Researcher: How does a binder grip a patch made largely of flexible, oily methionines, with a phenylalanine, glycines and aspartates among them? That is the problem at this site on a bacterial sterol-binding protein.

The target sequence is: MSLELVTAGLKEKIGEDCGLGATVKFDFGDSGKLFLDATQTPNIINNDDADAQCTMVLSIENFMSMASGELDGTAAFMSGKLKIQGDMGIAMKLGPMLA

The starting minibinder, of 84 residues, is: DPGEEFVALFDEFAEKKAERARRNGASPEEAERKRREFLERYSPARRALEEFARELREGEPLSPDELAELRRLIVRFFDRILDD

Predicted structure:
Amino acid sequence: MSLELVTAGLKEKIGEDCGLGATVKFDFGDSGKLFLDATQTPNIINNDDADAQCTMVLSIENFMSMASGELDGTAAFMSGKLKIQGDMGIAMKLGPMLA
Amino acid sequence: DPGEEFVALFDEFAEKKAERARRNGASPEEAERKRREFLERYSPARRALEEFARELREGEPLSPDELAELRRLIVRFFDRILDD
Repeated sequence: MSLELVTAGLKEKIGEDCGLGATVKFDFGDSGKLFLDATQTPNIINNDDADAQCTMVLSIENFMSMASGELDGTAAFMSGKLKIQGDMGIAMKLGPMLA
Repeated sequence: DPGEEFVALFDEFAEKKAERARRNGASPEEAERKRREFLERYSPARRALEEFARELREGEPLSPDELAELRRLIVRFFDRILDD
């Protein structure tokens, strides 16, 4: 479970245009960052530590569990496994898009 | 204060646990025990909601539609827990 693998997985999952219309950063702590700029087509996906409208703080393990459907996003938030900084509305849109 | 509403939801679900026990014939002492067990088991959830309420006060407010959707998601989560 590495940053490179989850980055490639996200690129494959969302393709060139996901319709989110926003910027999101996944902050994996010491494991790095996964940045998505979905305000452009094609989407920009990289590992830069850039400012984003919504930052989702979680472990890579929990990110994978959520992407696989094993961990519900609301359950992750309520248990403290996921912290959301900035625009919660973007996070609420993003969940269904990654399913 | 919309963030405080979500913390109040947690407290409401703790009381719902006791209320369900009473409807099923539990004594007042047993109903109170069920409420305390819920509060202890899900204290991390209450802390997460408290932190979120703080962040809402300090940041950009959610729209009414976003608040309603978030409330619905939290209620659905706790409803599943009550059924367990």

Modeller: The structures and binding effects here, however plausible, are predictions rather than measurements. Every mutation is in the binder, and I mark the target's residues as such.

Researcher: What about Phe77 to Trp with Phe78 to Leu, in helix 3?

Modeller: Binder Phe77 rests against target Thr74, Ala75 and Met78, and Phe78 shares that methionine. Computed binding goes up, so both mutations carry forward. Trp77 keeps the same partners, while Leu78 has no lasting contact. The broader ring may cover the patch better, though the mutations aren't separated.

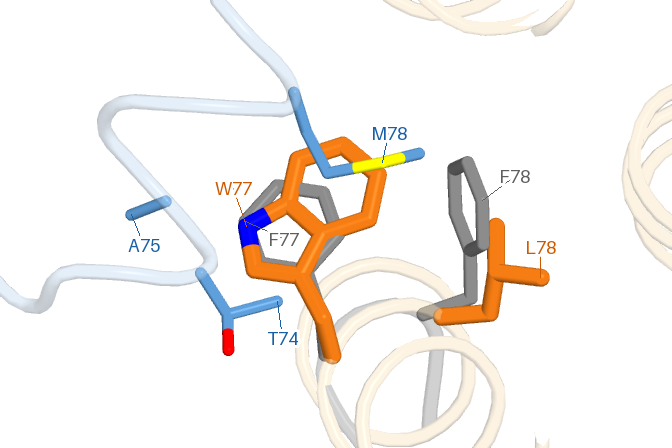
Phe77 to Trp and Phe78 to Leu, old side chains gray and new ones orange, with target Thr74, Ala75 and Met78 in blue. In every panel, a dashed line is a polar contact in that particular model; the text goes by what most predictions agree on, which may be fewer bonds.

Researcher: Building on that, Ala45 to Met with Glu66 to His?

Modeller: Ala45, in helix 2, touches target Met78, and their backbones hydrogen-bond. Glu66, in helix 3, meets target Gly89 near the like-charged Asp87. Computed binding goes down sharply, and the pair is dropped. No reliable pose emerges, so crowding by the binder's new methionine is only a guess.

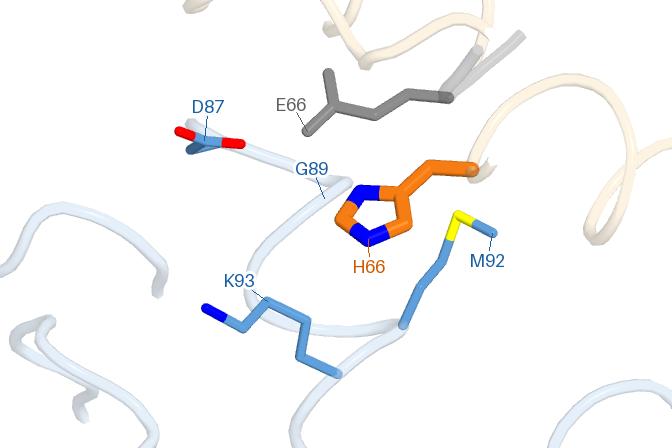
Glu66 to His, with target Asp87, Gly89, Met92 and Lys93.

Researcher: And Ile74 to Phe alone?

Modeller: This helix 3 isoleucine leans on target Met78. Computed binding goes far down, so Ile74 stays. The complex can't be placed with confidence; perhaps a rigid ring doesn't fit the space.

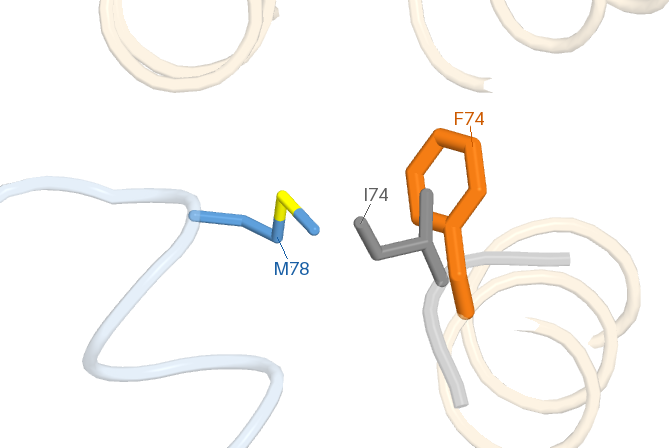
Ile74 to Phe, beside target Met78.

Researcher: How about Leu56 to Gln with Glu60 to Phe?

Modeller: Neither Leu56, in helix 2, nor Glu60, in the following loop, steadily touches the target. Computed binding goes up, making this the best design so far. Phe60 lies against target Gly86 and Asp87, while Gln56 has no stable partner in this candidate. Plausibly the ring covers exposed backbone, and removing an acid near an aspartate eases repulsion.

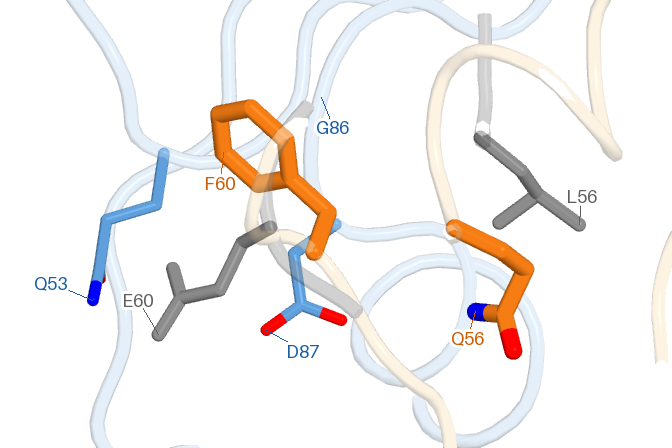
Glu60 to Phe and Leu56 to Gln, with target Gln53, Gly86 and Asp87.

Researcher: Leu70 to Ala with Leu73 to Tyr, in helix 3?

Modeller: Leu70 sits against target Met88 and Met92, and Leu73 grazes target Thr74. Computed binding goes down steeply, and neither is kept. The pose is uncertain, but alanine may leave the methionines uncovered.

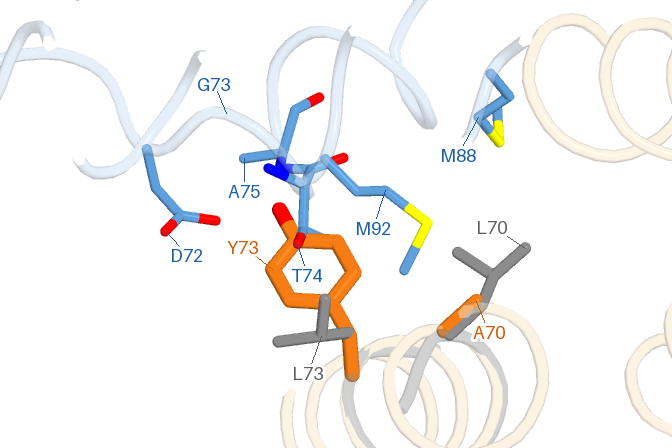
Leu70 to Ala and Leu73 to Tyr, laid onto the earlier design's pose, with target Thr74, Met88 and Met92.

Researcher: What of Leu49 to Val with Glu55 to Tyr, in helix 2?

Modeller: Leu49 contacts target Met78; Glu55 brushes target Gln85 and Gly86. The candidate is discarded, as computed binding goes down heavily. Val49 keeps its partner and Tyr55 engages the target loop more fully, but binder Ala48 loses target Phe77. The helix may sit differently.

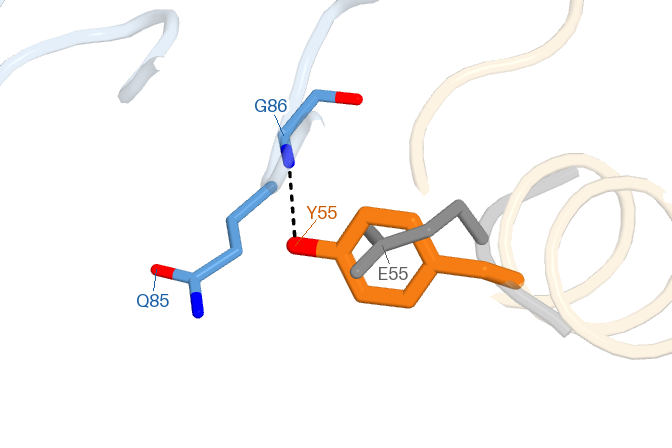
Glu55 to Tyr, with target Gln85 and Gly86.

Researcher: And Leu62 to Phe, in the loop?

Modeller: Leu62 nestles against target Met88. Computed binding goes down a long way, so leucine remains. The ring reaches the same methionine, but Ala45 loses its backbone hydrogen bond and Ala48 its contact with target Phe77. Other contacts form, suggesting the bulk shifts the whole binder.

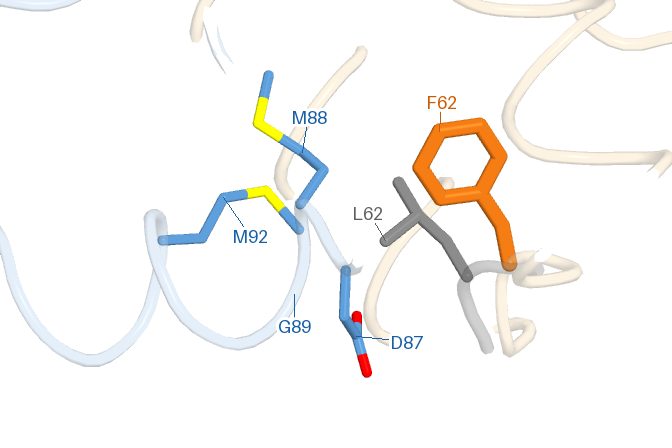
Leu62 to Phe, with target Asp87, Met88, Gly89 and Met92.

Researcher: Phe60 to Tyr with Trp77 to Leu?

Modeller: Phe60 covers target Gly86 and Asp87, and Trp77 covers target Thr74, Ala75 and Met78. Computed binding goes down sharply, and both mutations are rejected. The replacements keep all those partners, so the contacts alone don't explain it, although leucine offers less surface.

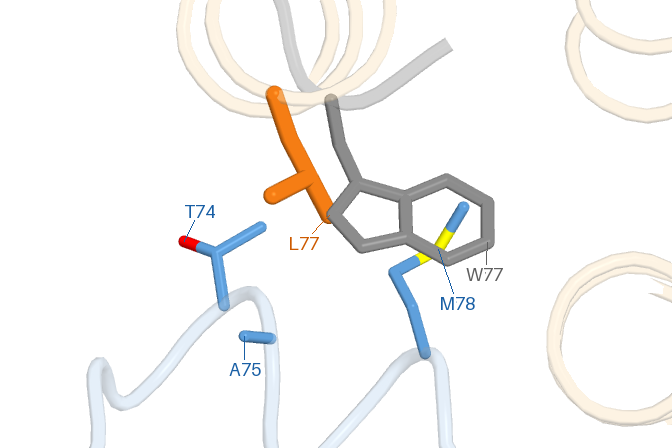
Trp77 to Leu, with target Thr74, Ala75 and Met78.

Researcher: What does Leu73 to Trp do?

Modeller: Leu73 only skims target Thr74. Computed binding is about level, and the mutation isn't adopted. Trp73 reaches target Met92, apparently for no net gain.

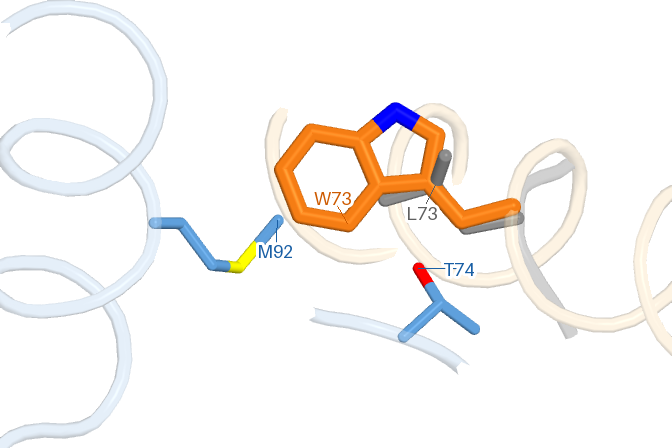
Leu73 to Trp, with target Thr74 and Met92.

Researcher: And Phe52 to Leu, in helix 2?

Modeller: Phe52 presses on target Met88. Computed binding goes up, and Leu52 joins the best design so far. It only lightly touches target Phe77 and Met88, and binder Leu70 loses target Met92. These contacts don't account for the gain; a smaller side chain might relieve crowding.

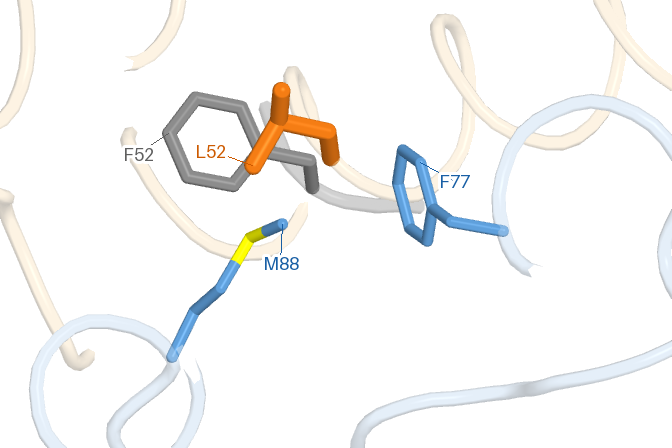
Phe52 to Leu, with target Phe77 and Met88.

Researcher: What about Trp77 to Leu by itself?

Modeller: Trp77 still spans target Thr74, Ala75 and Met78. Computed binding goes far down, so tryptophan stays. Leucine touches the same residues, which suggests that the breadth of the ring matters. This mutation could also explain the earlier loss alongside Tyr60.

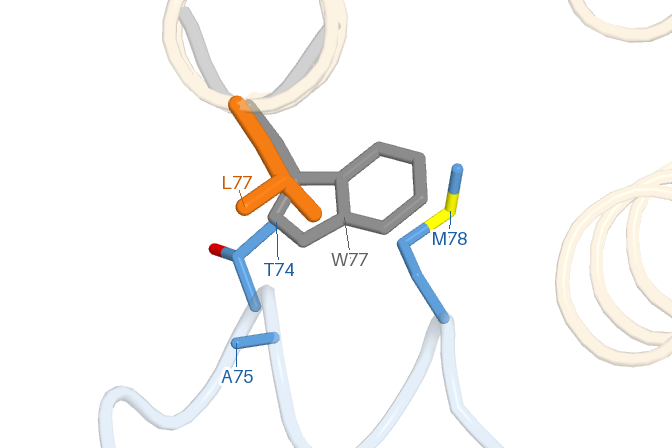
Trp77 to Leu, beside target Thr74, Ala75 and Met78.

Researcher: Pro44 to Thr with Arg80 to Tyr?

Modeller: Pro44, in helix 2, meets target Ser79, and Arg80, in helix 3, forms a salt bridge with target Asp72. Computed binding hardly moves, and neither carries forward. Thr44 keeps the contact, Tyr80 finds no steady partner, and binder Ile74 loses target Met78. The bridge seems dispensable, unless threonine compensates.

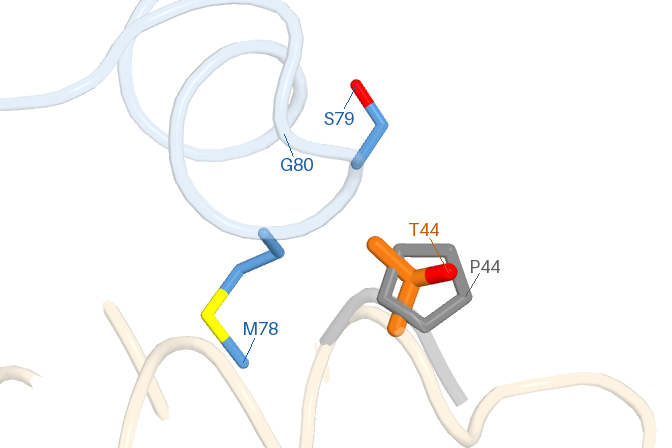
Pro44 to Thr, with target Met78, Ser79 and Gly80.

Researcher: How do Glu55 to Thr and Leu70 to Tyr fare?

Modeller: Glu55 just reaches target Gly86, while Leu70 rests on target Met88. Computed binding goes down greatly, so both are set aside. Both new residues touch target Met88, and Tyr70 also hydrogen-bonds to its backbone and contacts target Met92, which binder Leu62 loses. Burying polar groups or displacing Leu62 may cost more than the new contacts return.

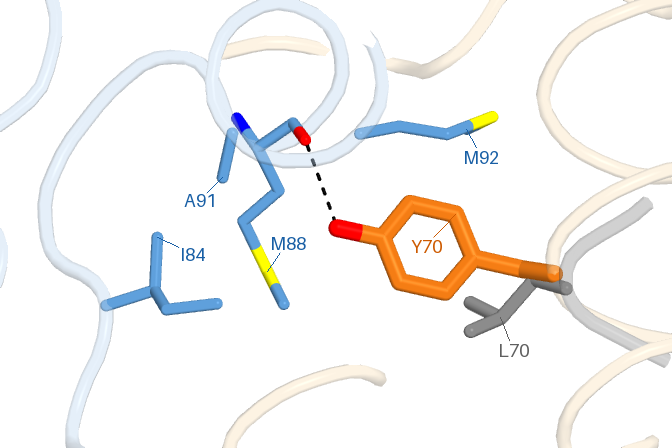
Leu70 to Tyr, with target Ile84, Met88, Ala91 and Met92.

Researcher: And Glu51 to Arg, in helix 2?

Modeller: Glu51 has no persistent target contact at this stage. Computed binding goes up, and the mutation is kept. Arg51 has none either, so the effect is probably indirect. Leu49 trades target Met78 for target Phe77, and Leu52 settles onto target Phe77 and Met88, while Pro44's contact and Ala45's hydrogen bond disappear.

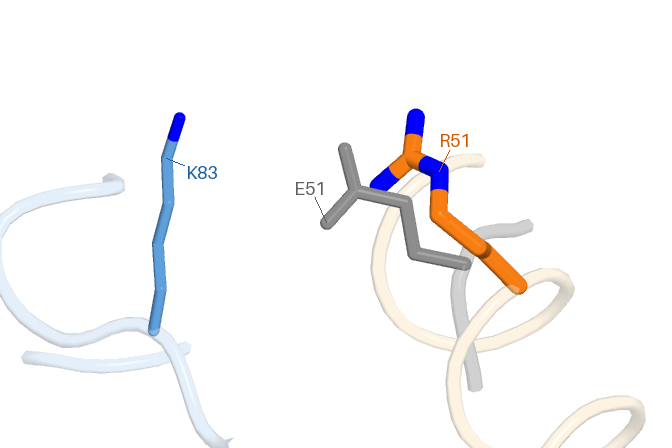
Glu51 to Arg, with target Lys83.

Researcher: Gln56 to Tyr with Trp77 to Asn?

Modeller: By now Gln56 touches target Met88 and hydrogen-bonds to the backbone there and at target Gly86. Trp77 lies over target Thr74, Ala75 and Met78. Computed binding goes down steeply, and the candidate is dropped. Tyr56 loses its hold, while Asn77 keeps its partners with a small polar side chain. Both changes plausibly hurt.

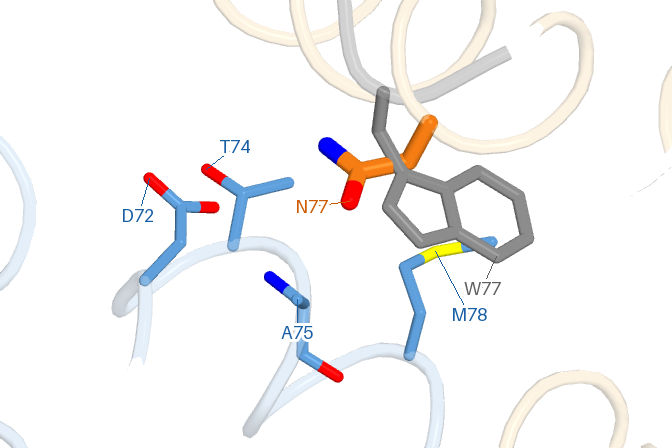
Trp77 to Asn, with target Asp72, Thr74, Ala75 and Met78.

Researcher: What about Leu49 to Phe with Glu66 to Phe?

Modeller: Leu49 touches target Phe77, and Glu66 now lies against target Met92. Computed binding goes far down, and neither is retained. Without a dependable pose, overcrowding by either ring remains conjecture.

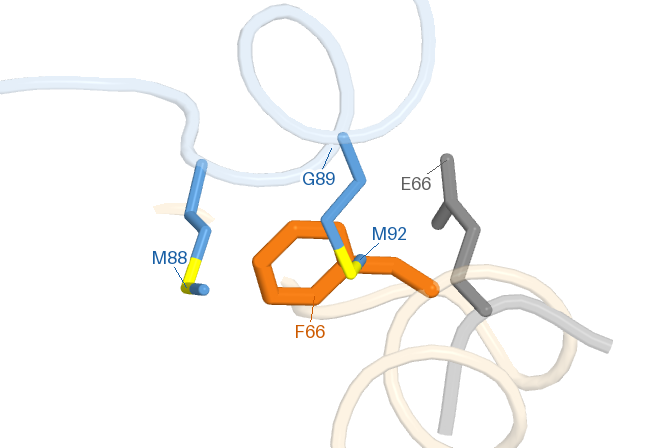
Glu66 to Phe, laid onto the earlier design's pose, with target Met88, Gly89 and Met92.

Researcher: Which design comes out best overall?

Modeller: The one combining Phe77 to Trp, Phe78 to Leu, Leu56 to Gln, Glu60 to Phe, Phe52 to Leu and Glu51 to Arg. Its computed binding is far above the start's, and its interface is confidently predicted.

Its sequence is: DPGEEFVALFDEFAEKKAERARRNGASPEEAERKRREFLERYSPARRALERLAREQREGFPLSPDELAELRRLIVRWLDRILDD

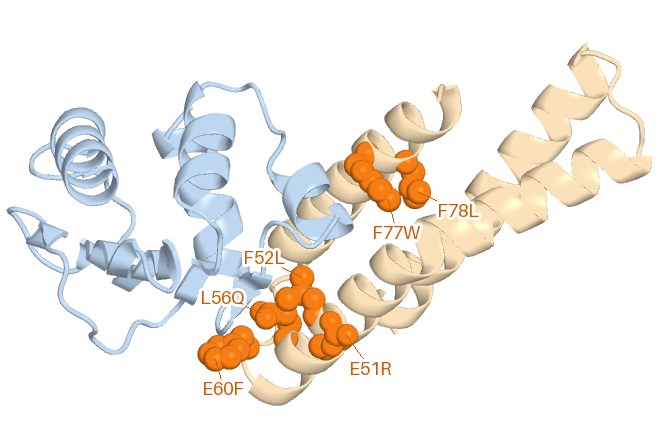
The final complex, target pale blue and binder pale orange, with side chains that differ from the start as orange spheres.

Researcher: So what does this target want from a binder?

Modeller: The predictions favor a broad aromatic at binder position 77, with tryptophan covering target Thr74, Ala75 and Met78. Elsewhere they favor modest nonpolar side chains: Ala45 and Ile74 on target Met78; Ala48, Leu49 and Leu52 on target Phe77; and Leu62 and Leu70 around target Met88 and Met92. Along the target's Gly86 to Met88 stretch, they favor Phe60's ring and Gln56's hydrogen bonds to backbone, though these residues arrive together. Arg76 and Arg80 pair with target Asp72, but Arg80 looks replaceable, and Arg51 seems to help indirectly.

They argue against shrinking Trp77 or putting phenylalanine at binder positions 62 or 74. Less certainly, since the evidence comes from paired mutations, they also disfavor making Leu49 or Leu70 smaller or aromatic.